The target is a Mut7-C RNAse domain-containing protein from an unclassified Hydrogenophaga, possibly just one domain of it: MNATPESTAPTEPSPLCEPCQGIQRNWRGAPGHPELQQGKHRKELRGEVQVTITGYFCDRCGAHWHYTNDKTNQRAGWSLAPK

The starting binder is an antibody Fv: VH: QVQLQQPGAELVKPGASVKLSCKASGYSDVSPNINWVKQRPGQGLEWIGNIDLHFGTTHYNEKFKNKATLTVDTSSSTAYMQLSSLTSDDSAVYYCANITIFDAYWGQGTLVTVSA VL: DIVMTQAAPSVPVTPGESVSISCRSSKSLLAGSGRYRLYWFLQRPGQSPQLLIYRASNRFSGVPDRFSGSGSGTAFTLRISRVEAEDVGVYYCLQNSKGILTFGAGTKLELK

This is the structural model for those sequences.
């Protein structure tokens, strides 16, 4: 029997704090939460559009977020940073 | 290269309202969180509240939630603070400031004088 | 609510001396990231505040190495070695938690 990955996975012990769980990912209009501390930003060229990617760190759980401000892509916005 | 620009002074009458501006430059598409801070003559710094320039999300010091209203105009990268029902106790310098993990930038402050 | 206390309202100093300025919080400032959400600012007469120390112990760019921050939990210290005349002003600690900022009352550094 092969259940879905979520139902068969070992306990994943790195849960996001409740405010981080509430962040709507990949939605440009979604805000963060009060315990995110803004870090450094960088610019990337995606096709002909320059986007800004800003790092944030959660003071509650330590999660590392990116916010991608891409005015041409409503599915940008919040994502967890690699690693 | 980040700058927060504030007008130097405002003279207003008791009972009126005033709307203070804080224009952010050098932030481009970054969403700074703009803090407002009050300082009466010879007194310390007192945090009023903040607003996210991109999202408009606000947090207020309870002491000021019936005195100050924070807004933004994202197209002009300008944060605003309206102070209502002014009294002599509102005479102070009002700073805007952006404070991140690694740095902090302050405007030069706006001196508000409430005089009959 | 977090209360920030700077017990000394002023500290007189002779140029060349070293001084310490204390700041205490009513709750631990240790974030889940393992970092402290504590800053130190200097406000010289007639000027806006300027950042000296972020995250309790990190000197901001351009700040002389005679300034150092230390502390943990609820007790924090700003040390100024070999005080110079330009160091005169009011020193504020600041905490940043849950979108709420709280300043200490300030400690004025005065030349004797």
């Amino acid at each position: 029997m092969n259940a879905t990955p979520e139902s068969t996975a070992p306990t994943e012990p790195s849960p996001l704090c409740e405010p981080c769980q509430g962040i709507q990912r990949n939605w440009r209009g979604a805000p963060g939460h009060p315990e995110l501390q803004q870090g450094k930003h960088r610019k990337e060229l995606r096709g002909e559009v320059q986007v800004t990617i800003t790092g944030y760190f959660c003071d509650r759980c330590g999660a590392h977020w990116h916010y991608t401000n891409d005015k041409t892509n409503q599915r940008a916005g919040w994502s967890l940073a690699p690693k | 290269q980040v700058q927060l620009q504030q007008p130097g002074a405002e003279l207003v009458k008791p009972g009126a309202s005033v709307k203070l501006s804080c224009k952010a430059s050098g932030y481009s598409d970054v969403s700074p969180n703009i803090n407002w801070v009050k300082q009466r003559p010879g007194q310390g710094l007192e945090w009023i509240g903040n607003i996210d320039l991109h999202f408009g999300t606000t947090h207020y010091n309870e002491k000021f939630k019936n005195k100050a209203t924070l807004t933004v105009d994202t197209s002009s990268s300008t944060a605003y603070m309206q102070l209502s029902s002014l009294t002599s106790d509102d005479s102070a310098v009002y700073y805007c400031a952006n404070i991140t993990i690694f740095d902090a930038y302050w405007g030069q402050g706006t001196l508000v004088t409430v005089s009959a | 609510d977090i209360v920030m206390t700077q017990a000394a309202p002023s500290v007189p100093v002779t140029p060349g001396e070293s001084v310490s300025i204390s700041c205490r919080s009513s709750k631990s400032l240790l974030a889940g990231s393992g970092r402290y959400r504590l800053y130190w600012f200097l406000q010289r007469p007639g000027q806006s505040p300027q950042l000296l120390i972020y995250r309790a112990s990190n000197r901001f760019s351009g700040v002389p190495d005679r300034f150092s921050g230390s502390g943990s939990g609820t007790a924090f210290t700003l040390r100024i070695s070999r005080v110079e005349a330009e160091d005169v002003g009011v020193y504020y600690c600041l905490q940043n938690s849950k979108g709420i900022l709280t300043f200490g009352a300030g400690t004025k550094l005065e030349l004797k």

The site spans the target's strands at Leu36 to Lys43 and Thr54 to Cys58, with nearby Tyr67 and Trp78 and the loops bearing Pro34, Glu35 and Asp59. Binder residues carry H: or L: for the heavy or light chain, target residues have no prefix, and numbering runs sequentially along each chain. Every structure and binding change here comes from computation, with nothing measured in the lab.

## Design 1: H:Ser28

Were the binder to take on H:p.Ser28Glu, predicted binding would stay about the same. In CDR-H1, the serine hydrogen bonds to Lys43. Glutamate might seem a natural partner for lysine, but it finds no lasting contact, which suggests the original bond matters little. The starting binder stays.

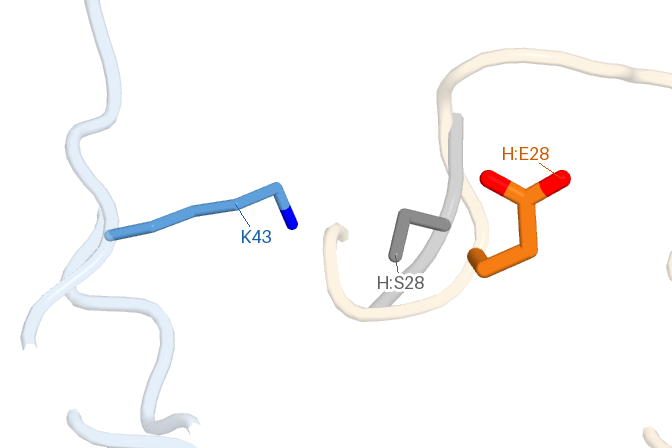
H:p.Ser28Glu near Lys43, with the old side chain in gray, the new one in orange and the target in blue. In every panel, a dashed line is a polar contact in that particular model; some don't hold up in repeat predictions, and the text doesn't count them.

## Design 2: L:Lys98

The predicted verdict on L:p.Lys98Glu is weaker binding. This CDR-L3 lysine rests against Glu35, close to the like-charged Arg60. Reversing its charge puts an acid against Glu35, and that repulsion probably outweighs any relief near Arg60. Lysine stays.

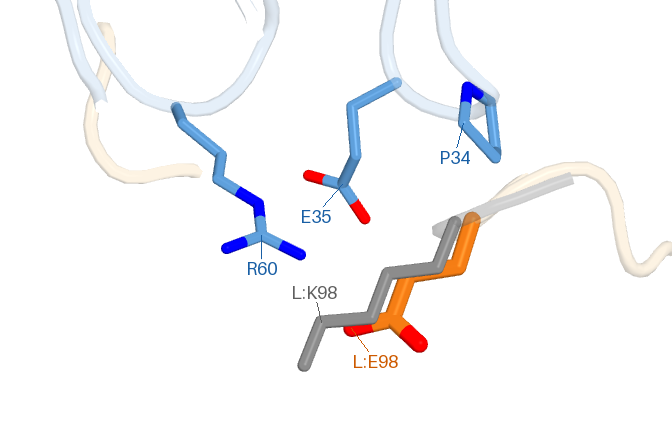
L:p.Lys98Glu with Pro34, Glu35 and Arg60.

## Design 3: H:Pro32

The H:p.Pro32Val variant comes out as an equivalent binder in the prediction. Proline and valine both only graze Gln38 from CDR-H1. Nearby contacts shuffle, with H:Ser31 gaining a hydrogen bond to Tyr56, but to no clear benefit, so proline is retained.

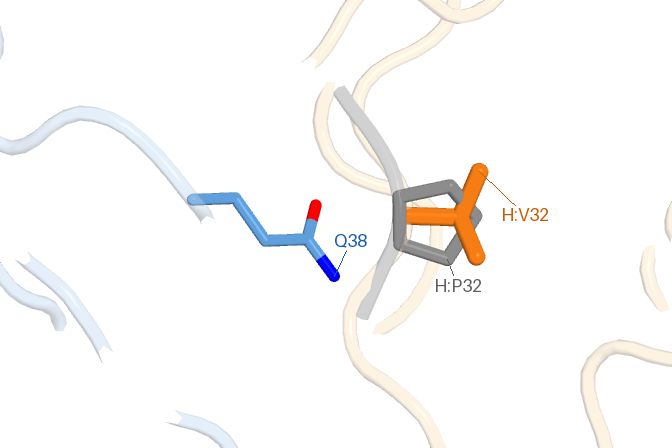
H:p.Pro32Val beside Gln38.

## Design 4: L:Gly99

With L:p.Gly99Leu, modelled binding would be essentially unchanged. The CDR-L3 glycine makes a backbone hydrogen bond with Pro34, while leucine loses it and merely brushes Pro34 and Leu36. Either that bond is dispensable or a new one from H:His54 to Tyr67 compensates. The starting binder remains the best design so far.

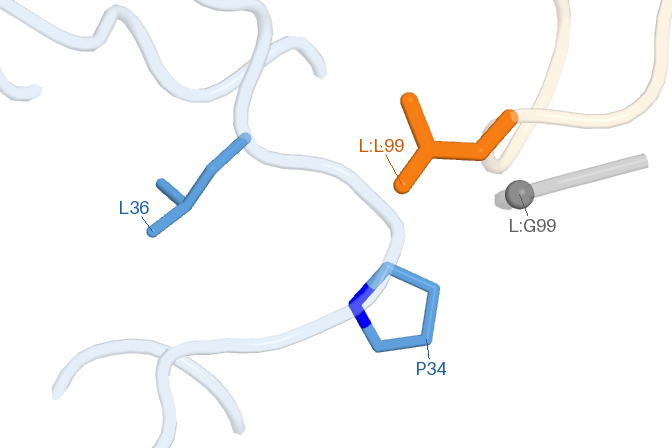
L:p.Gly99Leu with Pro34 and Leu36.

## Design 5: H:Ile101 and L:Gly32

For H:p.Ile101Pro together with L:p.Gly32Arg, the computed verdict is far weaker binding. In CDR-H3, H:Ile101 lies against Gln37, Gln38 and Phe57 and pairs its backbone with Gln38. In CDR-L1, L:Gly32 pairs its backbone with Asp59.

The variant cannot be placed reliably on the target. Proline lacks a backbone NH, and arginine may not fit where glycine does, so either could be responsible. Neither is kept.

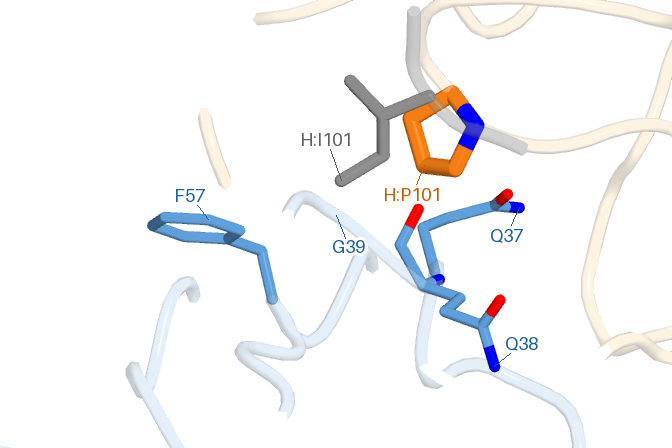
H:p.Ile101Pro laid onto the earlier pose, with Gln37, Gln38, Gly39 and Phe57.

## Design 6: H:Phe55

The H:p.Phe55Leu variant is predicted to be an improved binder. The CDR-H2 phenylalanine leans on Gly29, Ala30, Pro31 and Tyr67, whereas leucine just reaches Trp78. Elsewhere, H:Asn98 gains a hydrogen bond to Gln38 and H:Asp29 loses one to Asn69.

These contacts do not readily explain the gain, though a smaller side chain may let the binder settle differently. This becomes the best design so far.

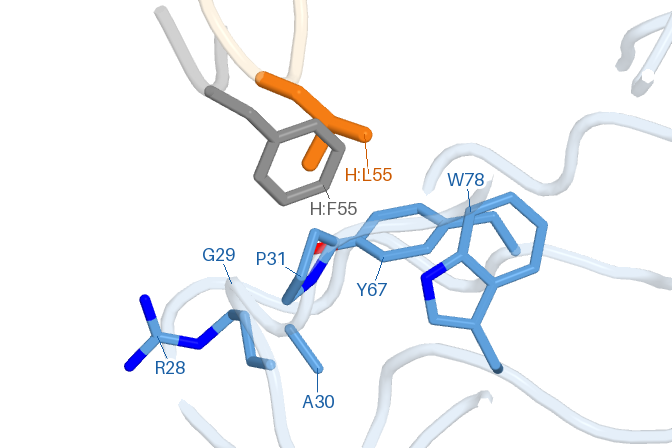
H:p.Phe55Leu with Arg28, Gly29, Ala30, Pro31, Tyr67 and Trp78.

## Design 7: H:His54

Adding H:p.His54Asn would improve predicted binding. The histidine only skims Thr54 and Tyr67. Asparagine hydrogen bonds to Tyr56 and nestles against Tyr67, while L:Gly99 regains its backbone bond with Pro34. A compact amide seems well matched to these tyrosines, which offer both rings and hydroxyls. It is carried forward alongside H:Leu55.

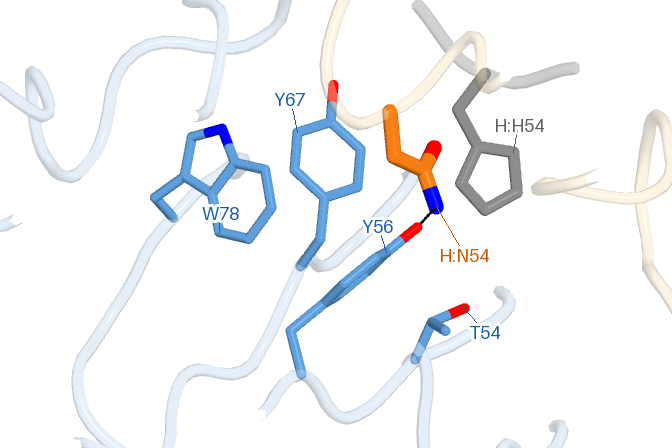
H:p.His54Asn with Thr54, Tyr56, Tyr67 and Trp78, the old binder laid onto the new pose.

## Design 8: H:Ile101 and L:Ala31

The modelled verdict on H:p.Ile101Pro with L:p.Ala31Val is much weaker binding. Beforehand, the isoleucine holds its backbone bond to Gln38 and the alanine sits against Asp59. Afterwards, no dependable arrangement emerges. Proline is common to this design and Design 5, making it the likelier cause, although it is never tested alone. Both replacements are dropped.

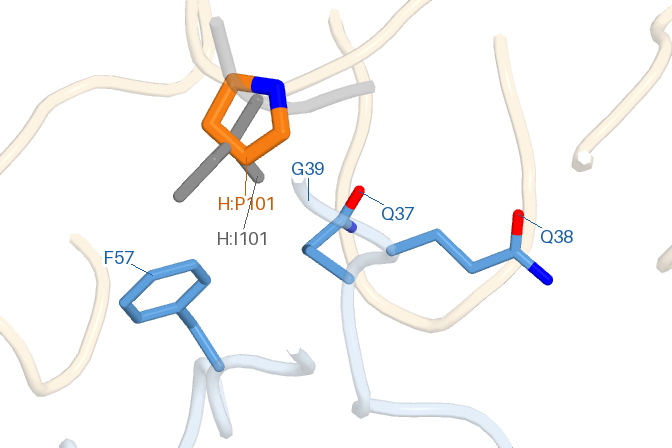
H:p.Ile101Pro with Gln37, Gln38, Gly39 and Phe57.

## Design 9: H:Ser28 and H:Asp52

The variant combining H:p.Ser28Asp and H:p.Asp52Asn is a severely impaired binder in the prediction. Position 28 stays at the fringe of Lys43 with either residue. In CDR-H2, H:Asp52 accepts a hydrogen bond from Tyr56, which asparagine fails to keep, and H:Asn54 slips off Tyr67.

L:Arg37 gains a salt bridge to Asp59, but this does not rescue the design. Since an acid at position 28 was tolerated earlier, suspicion falls on losing the carboxylate at 52. Neither replacement survives.

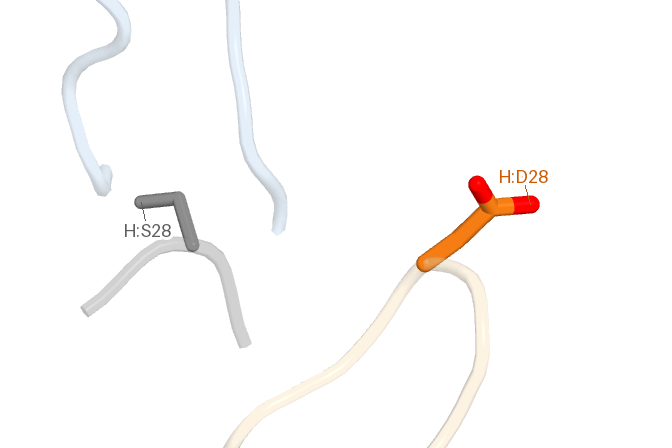
H:p.Ser28Asp, the old binder laid onto the new pose, with no target residue close enough to draw.

## Design 10: H:Phe102 and L:Gly99

Were the binder to take on H:p.Phe102Arg and L:p.Gly99Asp, predicted binding would fall sharply. The CDR-H3 phenylalanine covers Gly39, Lys40 and Phe57, and the glycine bonds to the Pro34 backbone. The variant has no trustworthy placement. Arginine would bring positive charge toward Lys40, and aspartate negative charge near Glu35, but their effects cannot be separated. Both are discarded.

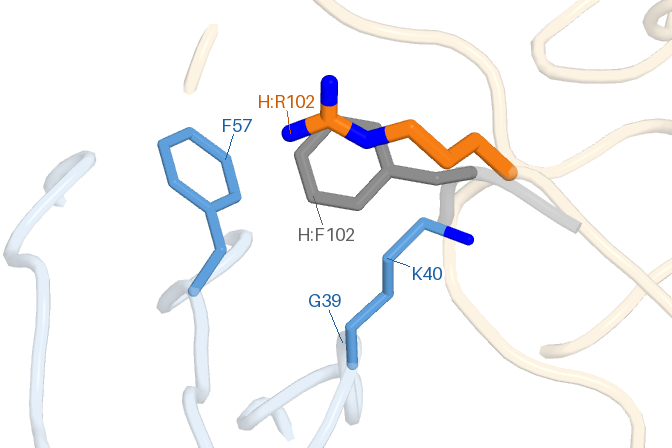
H:p.Phe102Arg with Gly39, Lys40 and Phe57.

## Design 11: H:Asp52

For H:p.Asp52Tyr, the predicted verdict is far weaker binding. Tyrosine gives up the hydrogen bond to Tyr56 and only grazes Leu36. The light chain loosens too, with L:Arg35 leaving Phe57 and L:Gly99 losing its bond to Pro34. Together with Design 9, this suggests that Tyr56 needs a short, charged acceptor here. Aspartate stays.

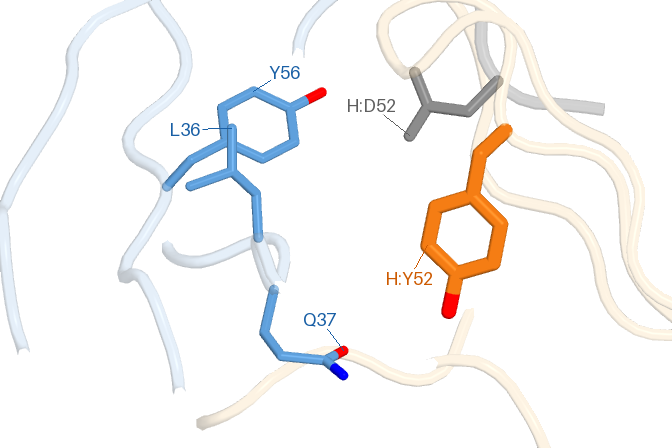
H:p.Asp52Tyr with Leu36, Gln37 and Tyr56.

## Design 12: H:Asn54

The H:p.Asn54Phe variant is computed to be a greatly impaired binder. Phenylalanine still meets Tyr67 and also reaches Asn69, but its side chain cannot hydrogen bond to Tyr56. Asparagine has now outdone both histidine and phenylalanine, probably through small size and well-placed polarity, and it is retained.

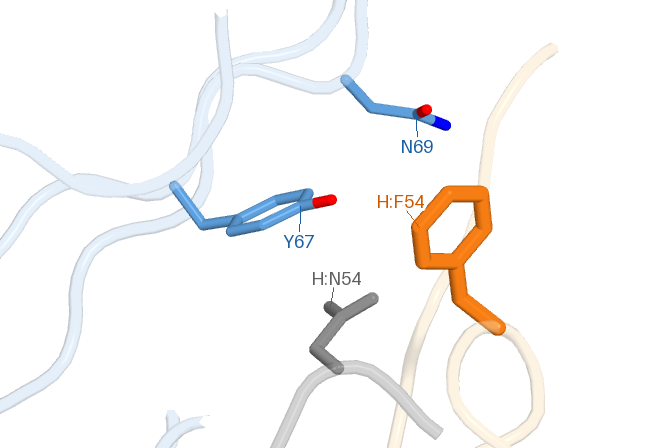
H:p.Asn54Phe with Tyr67 and Asn69, the old binder laid onto the new pose.

## Design 13: H:Asn33 and H:Leu53

Taking on H:p.Asn33Arg and H:p.Leu53Ser would strengthen modelled binding. The CDR-H1 asparagine scarcely reaches Gln38, while the longer arginine hydrogen bonds to Gln37 and the backbone of Leu36. Position 53 makes no lasting target contact with either residue, though nearby H:Leu55 now meets Gly32.

Arginine offers the more visible explanation, but serine could help by reshaping CDR-H2. Both enter the best design so far.

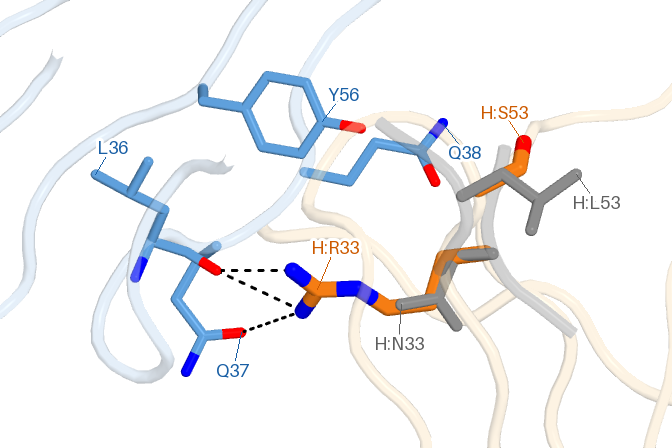
H:p.Asn33Arg and H:p.Leu53Ser with Leu36, Gln37, Gln38 and Tyr56.

## Design 14: H:Ser31

The computed verdict on H:p.Ser31Gln is steady binding. Serine hydrogen bonds to Gln38, and glutamine maintains a link through its backbone. H:Tyr27 settles against Lys43 and H:Val30 against His41, without a clear net gain. The position appears to have some latitude, and serine stays.

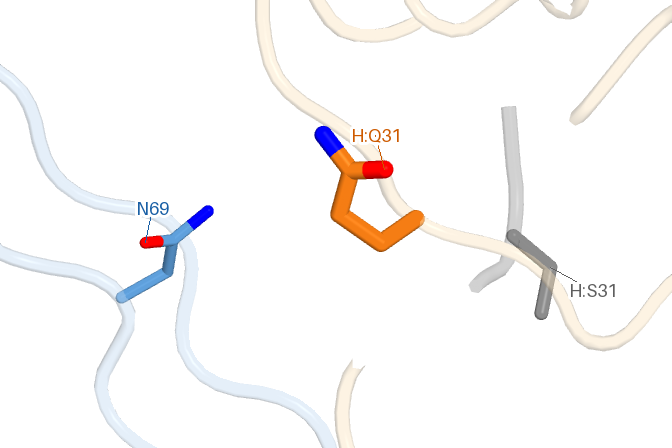
H:p.Ser31Gln near Asn69, the old binder laid onto the new pose.

## Design 15: L:Ser33 and L:Lys98

The variant with L:p.Ser33Arg and L:p.Lys98Asp is predicted to be an impaired binder. The CDR-L1 serine touches Asp59 and pairs with its backbone, but arginine lies against Phe57 instead. L:Ala31 also leaves Asp59, and L:Arg35 loses its bond to the Cys58 backbone.

Aspartate at 98 sits near the like charges of Glu35 and Asp59, echoing Design 2. Repulsion and a loosened CDR-L1 may both contribute, and neither replacement is kept.

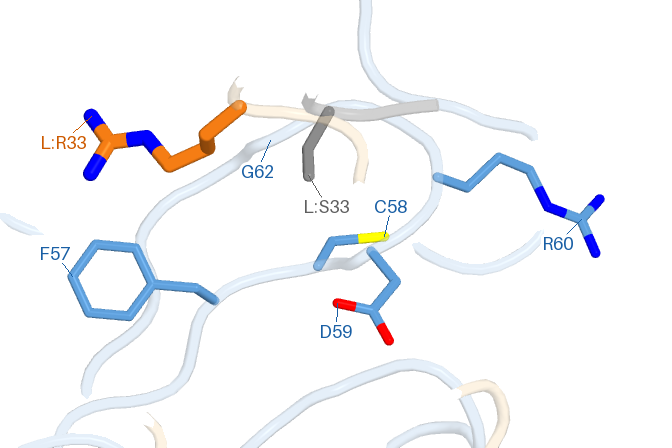
L:p.Ser33Arg with Phe57, Cys58, Asp59, Arg60 and Gly62.

## Design 16: H:Arg33

With H:p.Arg33Leu, predicted binding would weaken. Leucine touches Gln38 and bonds to it through the backbone, but cannot replace arginine's hydrogen bonds to Leu36 and Gln37. H:Asp52 and H:Asn54 also lose their snug fit against Tyr56. Because H:Ser53 is still present, this supports a contribution from arginine itself, which stays.

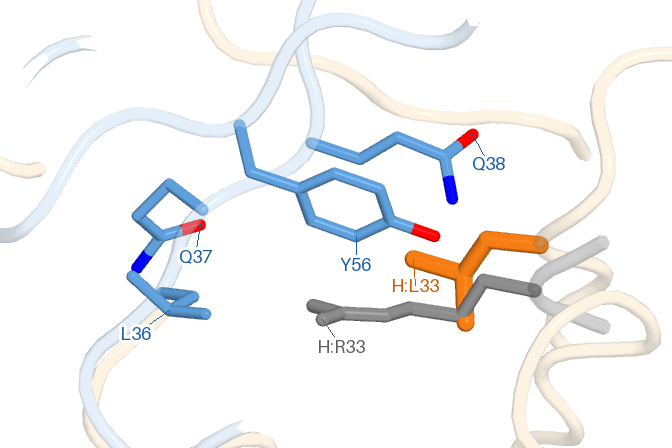
H:p.Arg33Leu with Leu36, Gln37, Gln38 and Tyr56.

## What the target wants

The best overall is Design 13, carrying H:p.Asn33Arg, H:p.Leu53Ser, H:p.His54Asn and H:p.Phe55Leu. It is predicted to bind far better than the starting antibody, with a confidently modelled interface.

Its sequence is: VH: QVQLQQPGAELVKPGASVKLSCKASGYSDVSPRINWVKQRPGQGLEWIGNIDSNLGTTHYNEKFKNKATLTVDTSSSTAYMQLSSLTSDDSAVYYCANITIFDAYWGQGTLVTVSA VL: DIVMTQAAPSVPVTPGESVSISCRSSKSLLAGSGRYRLYWFLQRPGQSPQLLIYRASNRFSGVPDRFSGSGSGTAFTLRISRVEAEDVGVYYCLQNSKGILTFGAGTKLELK

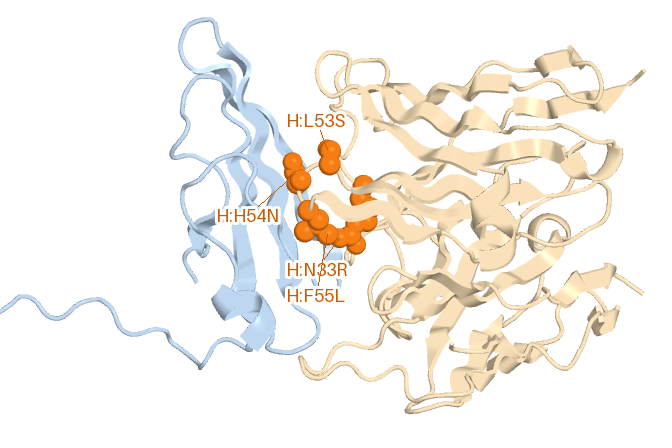
The final complex, with the target in pale blue, the binder in pale orange and the side chains that differ from the start as orange spheres.

The predictions favor compact polar partners for Tyr56, namely H:Asp52 and H:Asn54. Beside them they prefer leucine to phenylalanine at H:55, where it ends up among Gly32, Leu36, Tyr56 and Trp78. At H:33 they favor a long hydrogen bond donor that reaches Leu36 and Gln37.

They also favor keeping hydrophobic H:Ile101 and H:Phe102 against Phe57 and the strand from Gln37 to Lys40, along with the backbone bond to Gln38, and keeping the small CDR-L1 residues around Asp59. That evidence is less direct, since these positions change only in pairs.

The things to avoid are aromatic bulk at H:52 or H:54, an acid at L:98 beside Glu35, and probably proline at H:101. The single replacements tried at H:28, H:31, H:32 and L:99 leave predicted binding about where it was.